A lysine on one of the target's strands stood out at this site, offering a partner both a positive charge and a stretch of backbone to pair with. The target was a bacterial YcfA-like protein, and the binder a nanobody of 113 residues.

Target sequence: MDKRLLRLDSRKVIKILEKEGFKLSRKKGSHFQYVGYVKGQKMRVTVIVNQKRFAPKTLKSMIEQSGLSEREWLELMDE

Starting nanobody: EVQLVESGGGVVQPGGSLRLSCVASRITLRYDNPAWYRQTPGNQRDWLATINNYGRKTYADSVKGRFTVSRDNAKNTVYLQMNSLRPEDTALYYCRDYDNEYWGQGTLVTVSS

Computed backbone of the complex, before any changes:
């Protein structure tokens, strides 16, 4: 995993998802579910809010849930 | 009920251009992520392009560089500009609204010599 992704906090993760057209669908405590469509497919990403950083496995899971590649996440970070 | 109406299809020579339109009623496309698909007989609908509510445009590799999706929020309309058309682009073209999961009726594009 690219080390730049490991610096993402919850706010930046949500911003990346919003740039790709994801919308907040459900809140349960600190768990916010975002829903969007990537390459014609419905995707759901659960974000734990108010995190200054994520464990690498958690970040990898969110990237996989989004249906986007790590490269696509890096591009959305730079926008 | 929500309706999506595609138009602008027709017969065009290879290398030609067409602009498809999709007019929505009973929803506001400004807040939606409309997308274009196409379908040939006996096949699934293939995703082509999406324009999201942030204005971000994404394309399938098969049409990238030739097709452009756009939106006119004042007219509640999404467009697909198709350039450099090929016989393989012959299909029924559909507009879709992901947020409400509605489909349009389709508009036929035929690319032939």
């Amino acid at each position: 995993m690219d080390k730049r992704l490991l610096r993402l906090d919850s706010r930046k993760v949500i911003k990346i998802l919003e740039k790709e057209g994801f919308k907040l669908s459900r809140k349960k405590g600190s768990h916010f579910q975002y829903v969007g469509y990537v390459k014609g497919q419905k995707m759901r990403v659960t974000v734990i809010v108010n995190q200054k950083r994520f464990a690498p496995k958690t970040l990898k899971s969110m990237i996989e849930q989004s249906g986007l590649s790590e490269r696509e996440w890096l591009e959305l970070m730079d926008e | 009920e929500v309706q999506l109406v595609e138009s602008g299809g027709g017969v065009v020579q290879p290398g030609g251009s067409l602009r498809l339109s999709c007019v929505a009623s009973r929803i506001t496309l400004r807040y939606d992520n409309p997308a274009w698909y196409r379908q040939t007989p006996g096949n699934q609908r293939d995703w082509l392009a999406t324009i999201n509510n942030y204005g971000r445009k994404t394309y399938a590799d098969s049409v990238k560089g030739r097709f452009t999706v756009s939106r006119d929020n004042a007219k509640n309309t999404v467009y697909l500009q198709m350039n450099s058309l090929r016989p393989e682009d012959t299909a029924l073209y559909y507009c879709r609204d992901y947020d409400n999961e509605y489909w349009g009726q389709g508009t036929l594009v035929t690319v032939s010599s």

Every structure here was modelled, and every binding effect is a prediction rather than a measurement. Numbering runs sequentially along each chain, without an antibody scheme. The starting nanobody served as the initial running best, and mutations were always in the binder.

## Design 1

With arginine 56 to histidine and tyrosine 98 to lysine applied, predicted binding went down. In CDR2, Arg56 had formed salt bridges with target Glu20 and Glu79 and rested against Leu76. In CDR3, Tyr98 had lain against target Tyr37 and Gly40. The variant could not be placed reliably, though a shorter, mostly neutral histidine would plausibly serve the glutamates poorly. Neither mutation was kept.

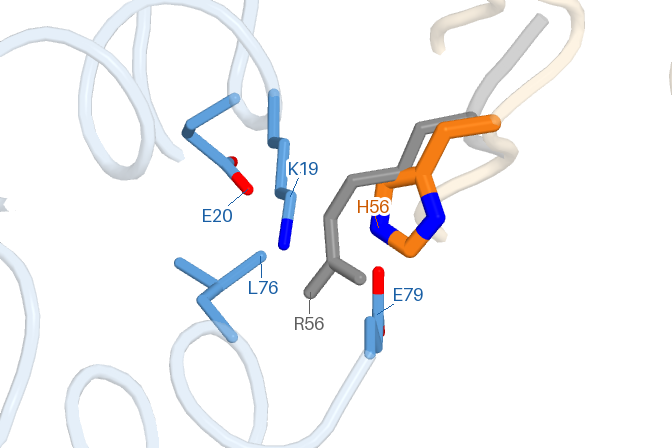
Arginine 56 to histidine, overlaid on the earlier pose near target Glu20, Leu76 and Glu79, with the old side chain gray, the new orange and target residues blue. Each close-up shows one of several predicted models, with close polar atoms joined by dashes; the discussion ignores those that don't recur across predictions.

## Design 2

The variant with aspartate 32 to tryptophan and arginine 56 to glutamate was predicted to bind worse. Asp32, in CDR1, had only grazed target Lys23. The new pose was uncertain, but Glu56 may have been repelled by the glutamates that arginine had paired with. The running best stood.

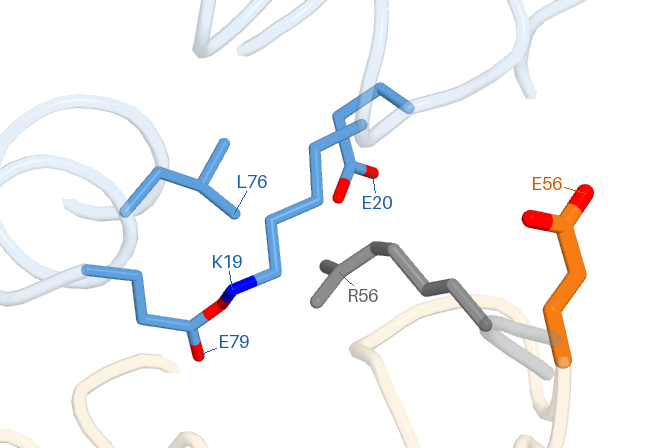
Arginine 56 to glutamate, with target Lys19, Glu20, Leu76 and Glu79.

## Design 3

As a result of tyrosine 98 to leucine, computed affinity increased. Leucine still packed against target Tyr37, but gave up the backbone hydrogen bond to it and the contact with Gly40. Meanwhile, binder Asp32 gained a salt bridge with target Lys23, suggesting that the smaller side chain let the loops settle differently. This became the running best.

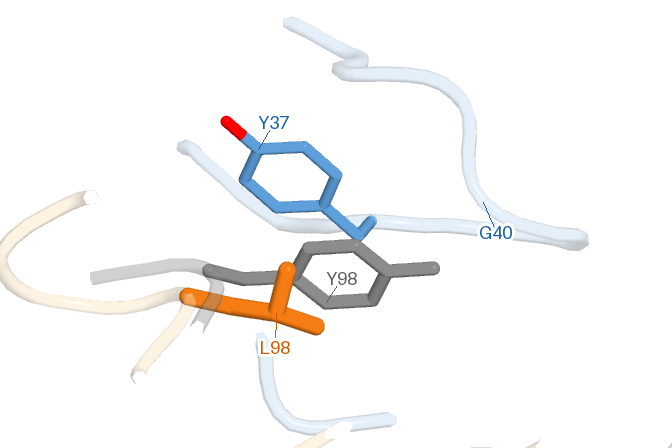
Tyrosine 98 to leucine, with target Tyr37 and Gly40.

## Design 4

When asparagine 53 to aspartate and tyrosine 54 to arginine were applied in CDR2, predicted binding stayed about flat. Asp53 turned a marginal contact into a salt bridge with target Lys23. Arg54 paired with Glu18 on the target's helix, but lost tyrosine's packing against Lys19. The added charge pairs brought no evident net benefit, and the design was set aside.

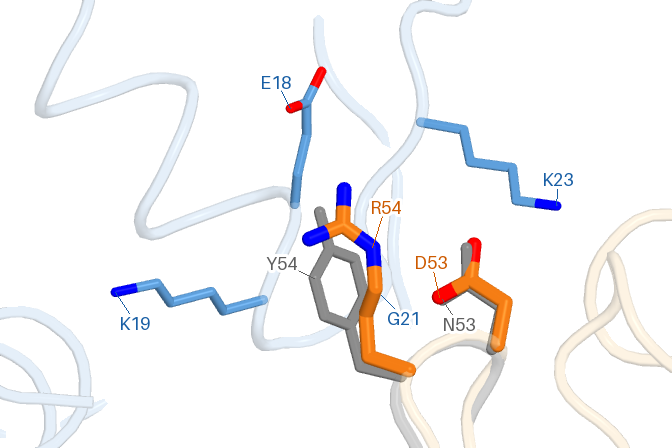
Asparagine 53 to aspartate and tyrosine 54 to arginine, with target Glu18, Lys19, Gly21 and Lys23.

## Design 5

The variant carrying aspartate 32 to glycine and arginine 56 to glutamate bound far worse in the prediction and was dropped. It had no dependable pose. Chemically, it removed an acid paired with target Lys23 and reversed the charge facing Glu20 and Glu79, and either could have hurt.

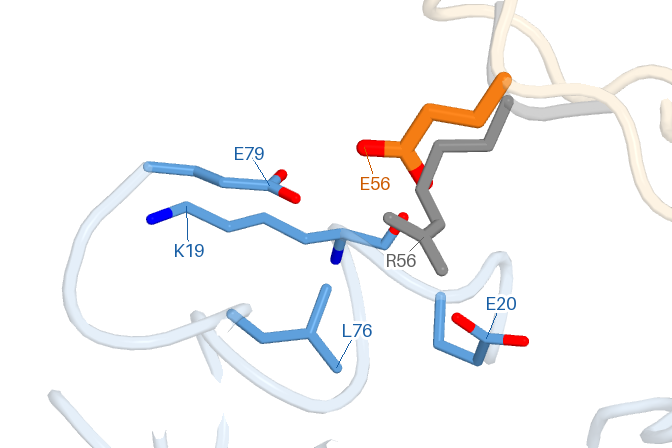
Arginine 56 to glutamate, overlaid on the earlier pose near target Glu20, Leu76 and Glu79.

## Design 6

With asparagine 52 to threonine and tyrosine 54 to arginine, expected affinity rose. Thr52 stayed against target Gly21 but lacked asparagine's hydrogen bond to the Lys19 backbone. Arg54 traded aromatic packing for a salt bridge with target Glu18. Since Arg54 had also appeared in the neutral design 4, its effect may depend on its neighbours. Both mutations entered the running best.

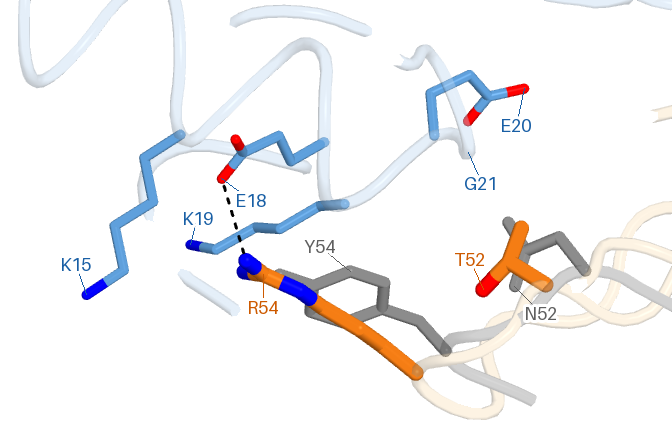
Asparagine 52 to threonine and tyrosine 54 to arginine, with target Glu18, Lys19 and Gly21.

## Design 7

Applying aspartate 32 to serine and glutamate 101 to asparagine lowered predicted binding. Ser32 only brushed target Lys23. In CDR3, Glu101 had hydrogen-bonded to target Tyr37 and formed a salt bridge with Lys42, whereas Asn101 held no lasting contact. Removing acids opposite lysines was the likely cost, and neither mutation was retained.

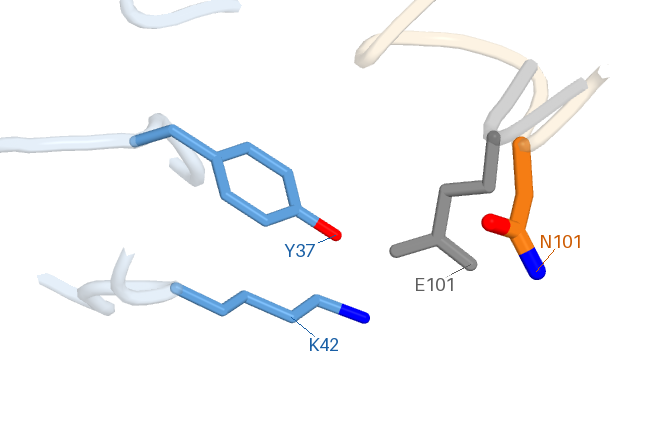
Glutamate 101 to asparagine, with target Tyr37 and Lys42.

## Design 8

The tyrosine 31 to glutamine and aspartate 99 to glutamate variant was predicted to bind far worse. Gln31 preserved the backbone hydrogen bond to target Lys23, and Glu99 preserved the packing and salt bridge there. Binder Asp32 lost its own bridge to that lysine, perhaps crowded by the longer glutamate, but the contacts did not explain so large a drop. The running best stood.

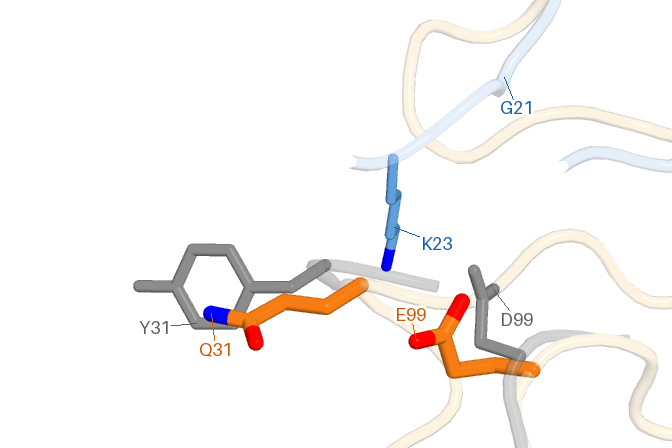
Tyrosine 31 to glutamine and aspartate 99 to glutamate, with target Gly21 and Lys23.

## Design 9

As a result of arginine 54 to tyrosine and arginine 56 to glutamine, computed affinity fell sharply. Tyr54 packed against target Glu18 and Lys19, and Gln56 hydrogen-bonded to Glu20, but the arginines' salt bridges were gone. The binder's framework Tyr37 also lost its hydrogen bond to the target Gly40 backbone. Neutral side chains seemed a poor match for this acidic patch, and both were discarded.

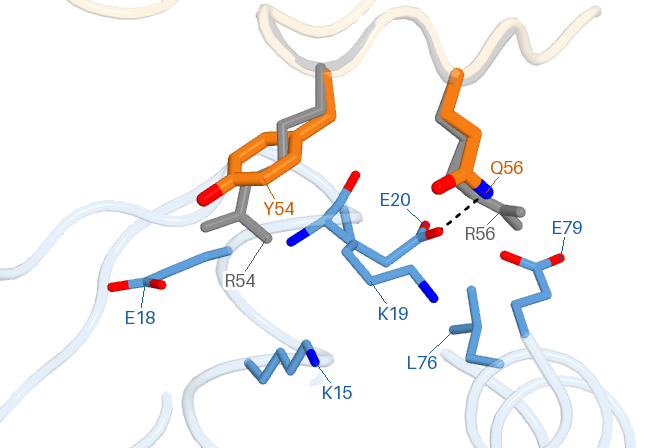
Arginine 54 to tyrosine and arginine 56 to glutamine, with target Glu18, Lys19, Glu20, Leu76 and Glu79.

## Design 10

With asparagine 33 to tyrosine and leucine 98 to isoleucine applied, predicted binding went far down. Asn33, in CDR1, had hydrogen-bonded to the backbone of target Gly21, where a bulky ring might not fit. Without a trustworthy pose, that could not be separated from any effect of isoleucine's branching beside target Tyr37. Neither was kept.

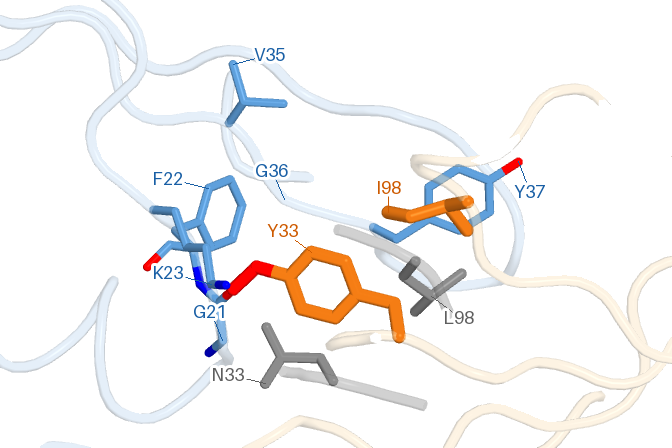
Asparagine 33 to tyrosine and leucine 98 to isoleucine, with target Gly21, Lys23 and Tyr37.

## Design 11

The variant with asparagine 33 to threonine and leucine 98 to glutamate was expected to bind about the same. Thr33 lost the hydrogen bond to target Gly21, while Glu98 packed against target Tyr37 as leucine had. Binder Tyr37 lost its bond to target Gly40. The losses were either cheap or offset, and the running best was unchanged.

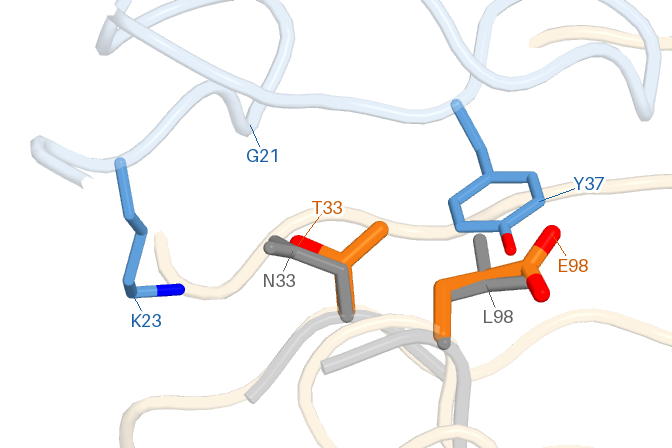
Asparagine 33 to threonine and leucine 98 to glutamate, with target Gly21, Lys23 and Tyr37.

## Design 12

Following arginine 56 to lysine and glutamate 101 to tyrosine, modelled affinity decreased steeply, and the pair was rejected. No convincing pose emerged. Lysine kept the charge but lacked arginine's broad hydrogen-bonding head for target Glu20 and Glu79, while tyrosine removed the acid facing target Lys42. Either might have been responsible.

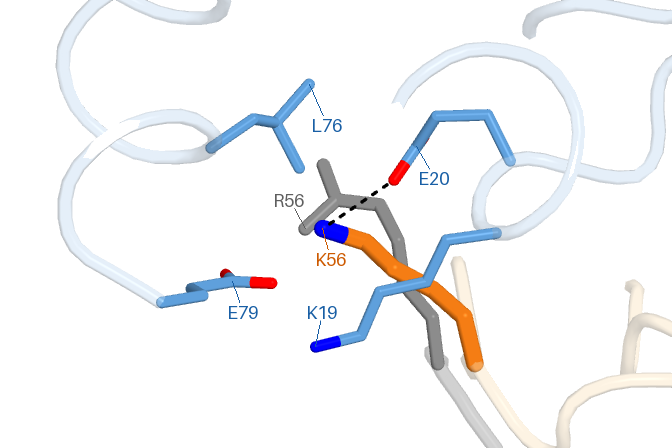
Arginine 56 to lysine, with target Lys19, Glu20, Leu76 and Glu79.

## Design 13

When aspartate 32 to glutamate was applied alone, predicted binding stayed roughly level. The longer acid scarcely reached target Lys23 and made no salt bridge, which suggested that this particular bridge was dispensable. Asp32 remained in the running best.

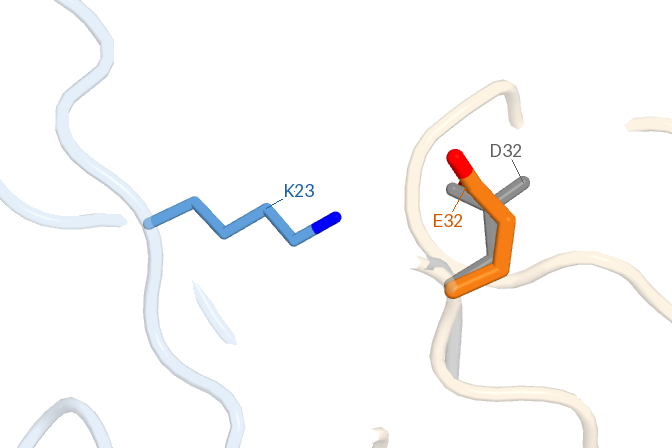
Aspartate 32 to glutamate, with target Lys23.

## Design 14

The arginine 56 to methionine and leucine 98 to tryptophan variant was computed to bind far worse and was not pursued. Its pose was unresolved. Methionine might suit target Leu76 but offered no charge to Glu20 or Glu79, and tryptophan may have been too large beside target Tyr37.

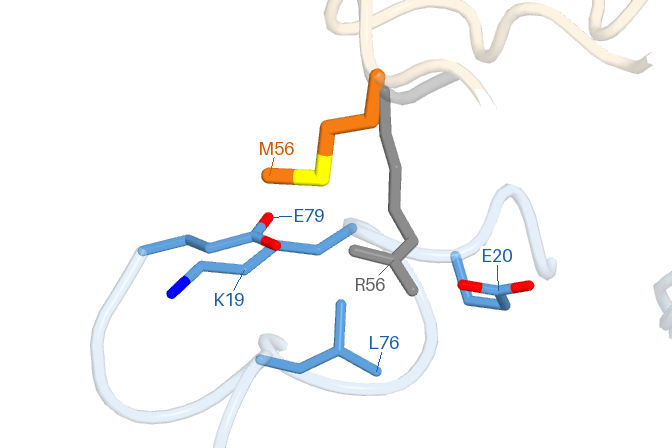
Arginine 56 to methionine, overlaid on the earlier pose near target Glu20, Leu76 and Glu79.

## Design 15

As a result of tyrosine 31 to aspartate and leucine 98 to glutamate, predicted affinity increased. Asp31 kept the backbone hydrogen bond to target Lys23, Glu98 kept the packing on target Tyr37, and binder Tyr37 lost its bond to target Gly40. These contacts did not explain the gain, though extra negative charge near the target's lysines may have helped. This became the running best.

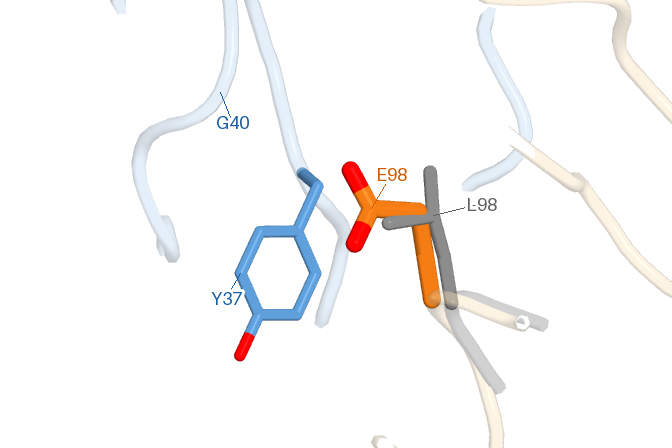
Leucine 98 to glutamate, with target Tyr37 and Gly40.

## Design 16

With arginine 96 to lysine and aspartate 99 to arginine applied in CDR3, predicted binding dropped heavily. Lys96 gave up arginine's hydrogen bond and packing with target Tyr37. Arg99 made a backbone hydrogen bond to target Lys23 in place of the salt bridge, and binder Asp31 and Asp32 lost their bonds to that lysine. CDR2 shifted too, bringing Arg54 near the like-charged target Lys19 and Arg56 to Glu72. Charge reversal beside Lys23 may have displaced the interface. Neither mutation was kept.

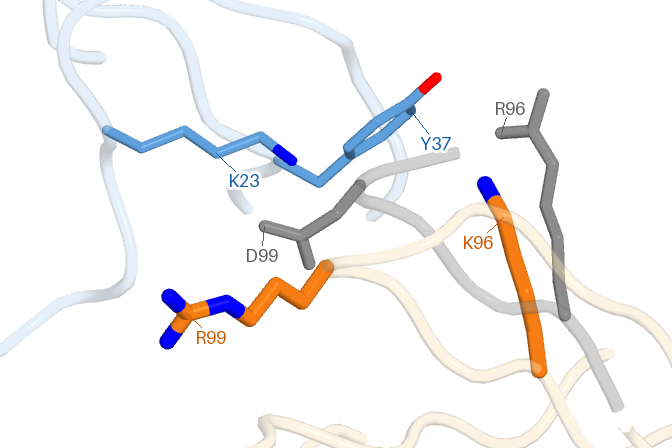
Arginine 96 to lysine and aspartate 99 to arginine, with target Lys23 and Tyr37.

## What the predictions favor

Design 15 was the best overall, predicted to bind far better than the start, with moderate confidence in its interface. It carried Asp31, Thr52, Arg54 and Glu98.

Final nanobody: EVQLVESGGGVVQPGGSLRLSCVASRITLRDDNPAWYRQTPGNQRDWLATITNRGRKTYADSVKGRFTVSRDNAKNTVYLQMNSLRPEDTALYYCRDEDNEYWGQGTLVTVSS

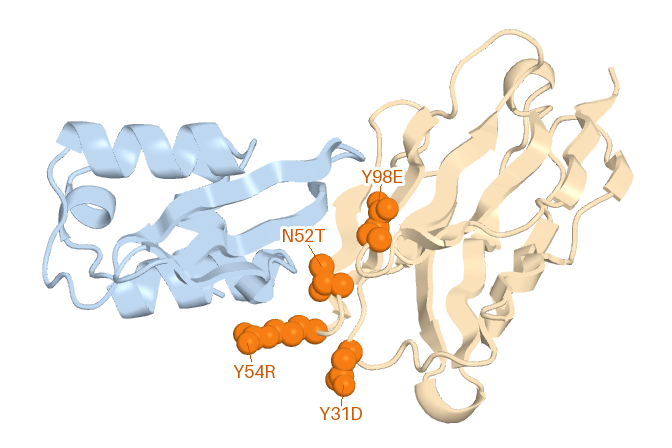
The final complex, with the target pale blue, the binder pale orange and side chains that differ from the start as orange spheres.

The predictions favored matching the target's charge patch by patch. Its Glu18, Glu20 and Glu79 were met by binder Arg54 and Arg56, and every design replacing Arg56 fared worse, although always alongside another mutation. Target Lys23 was met by short acids, with salt bridges from Asp32 and Asp99 and a backbone bond from Asp31, while target Lys42 paired with Glu101.

Between these patches, compact Asn33 and Thr52 lay against target Gly21, and the framework's Tyr37 and Trp47 covered the Gly40 loop. Target Tyr37 was held by Arg96, Glu101 and a medium-sized residue at 98, either leucine or glutamate. With the caveat that most mutations came in pairs, the predictions argued against bulky rings at 33 and 98, removing the acid at 101, lengthening or reversing the acid at 99, and giving up the arginine at 56.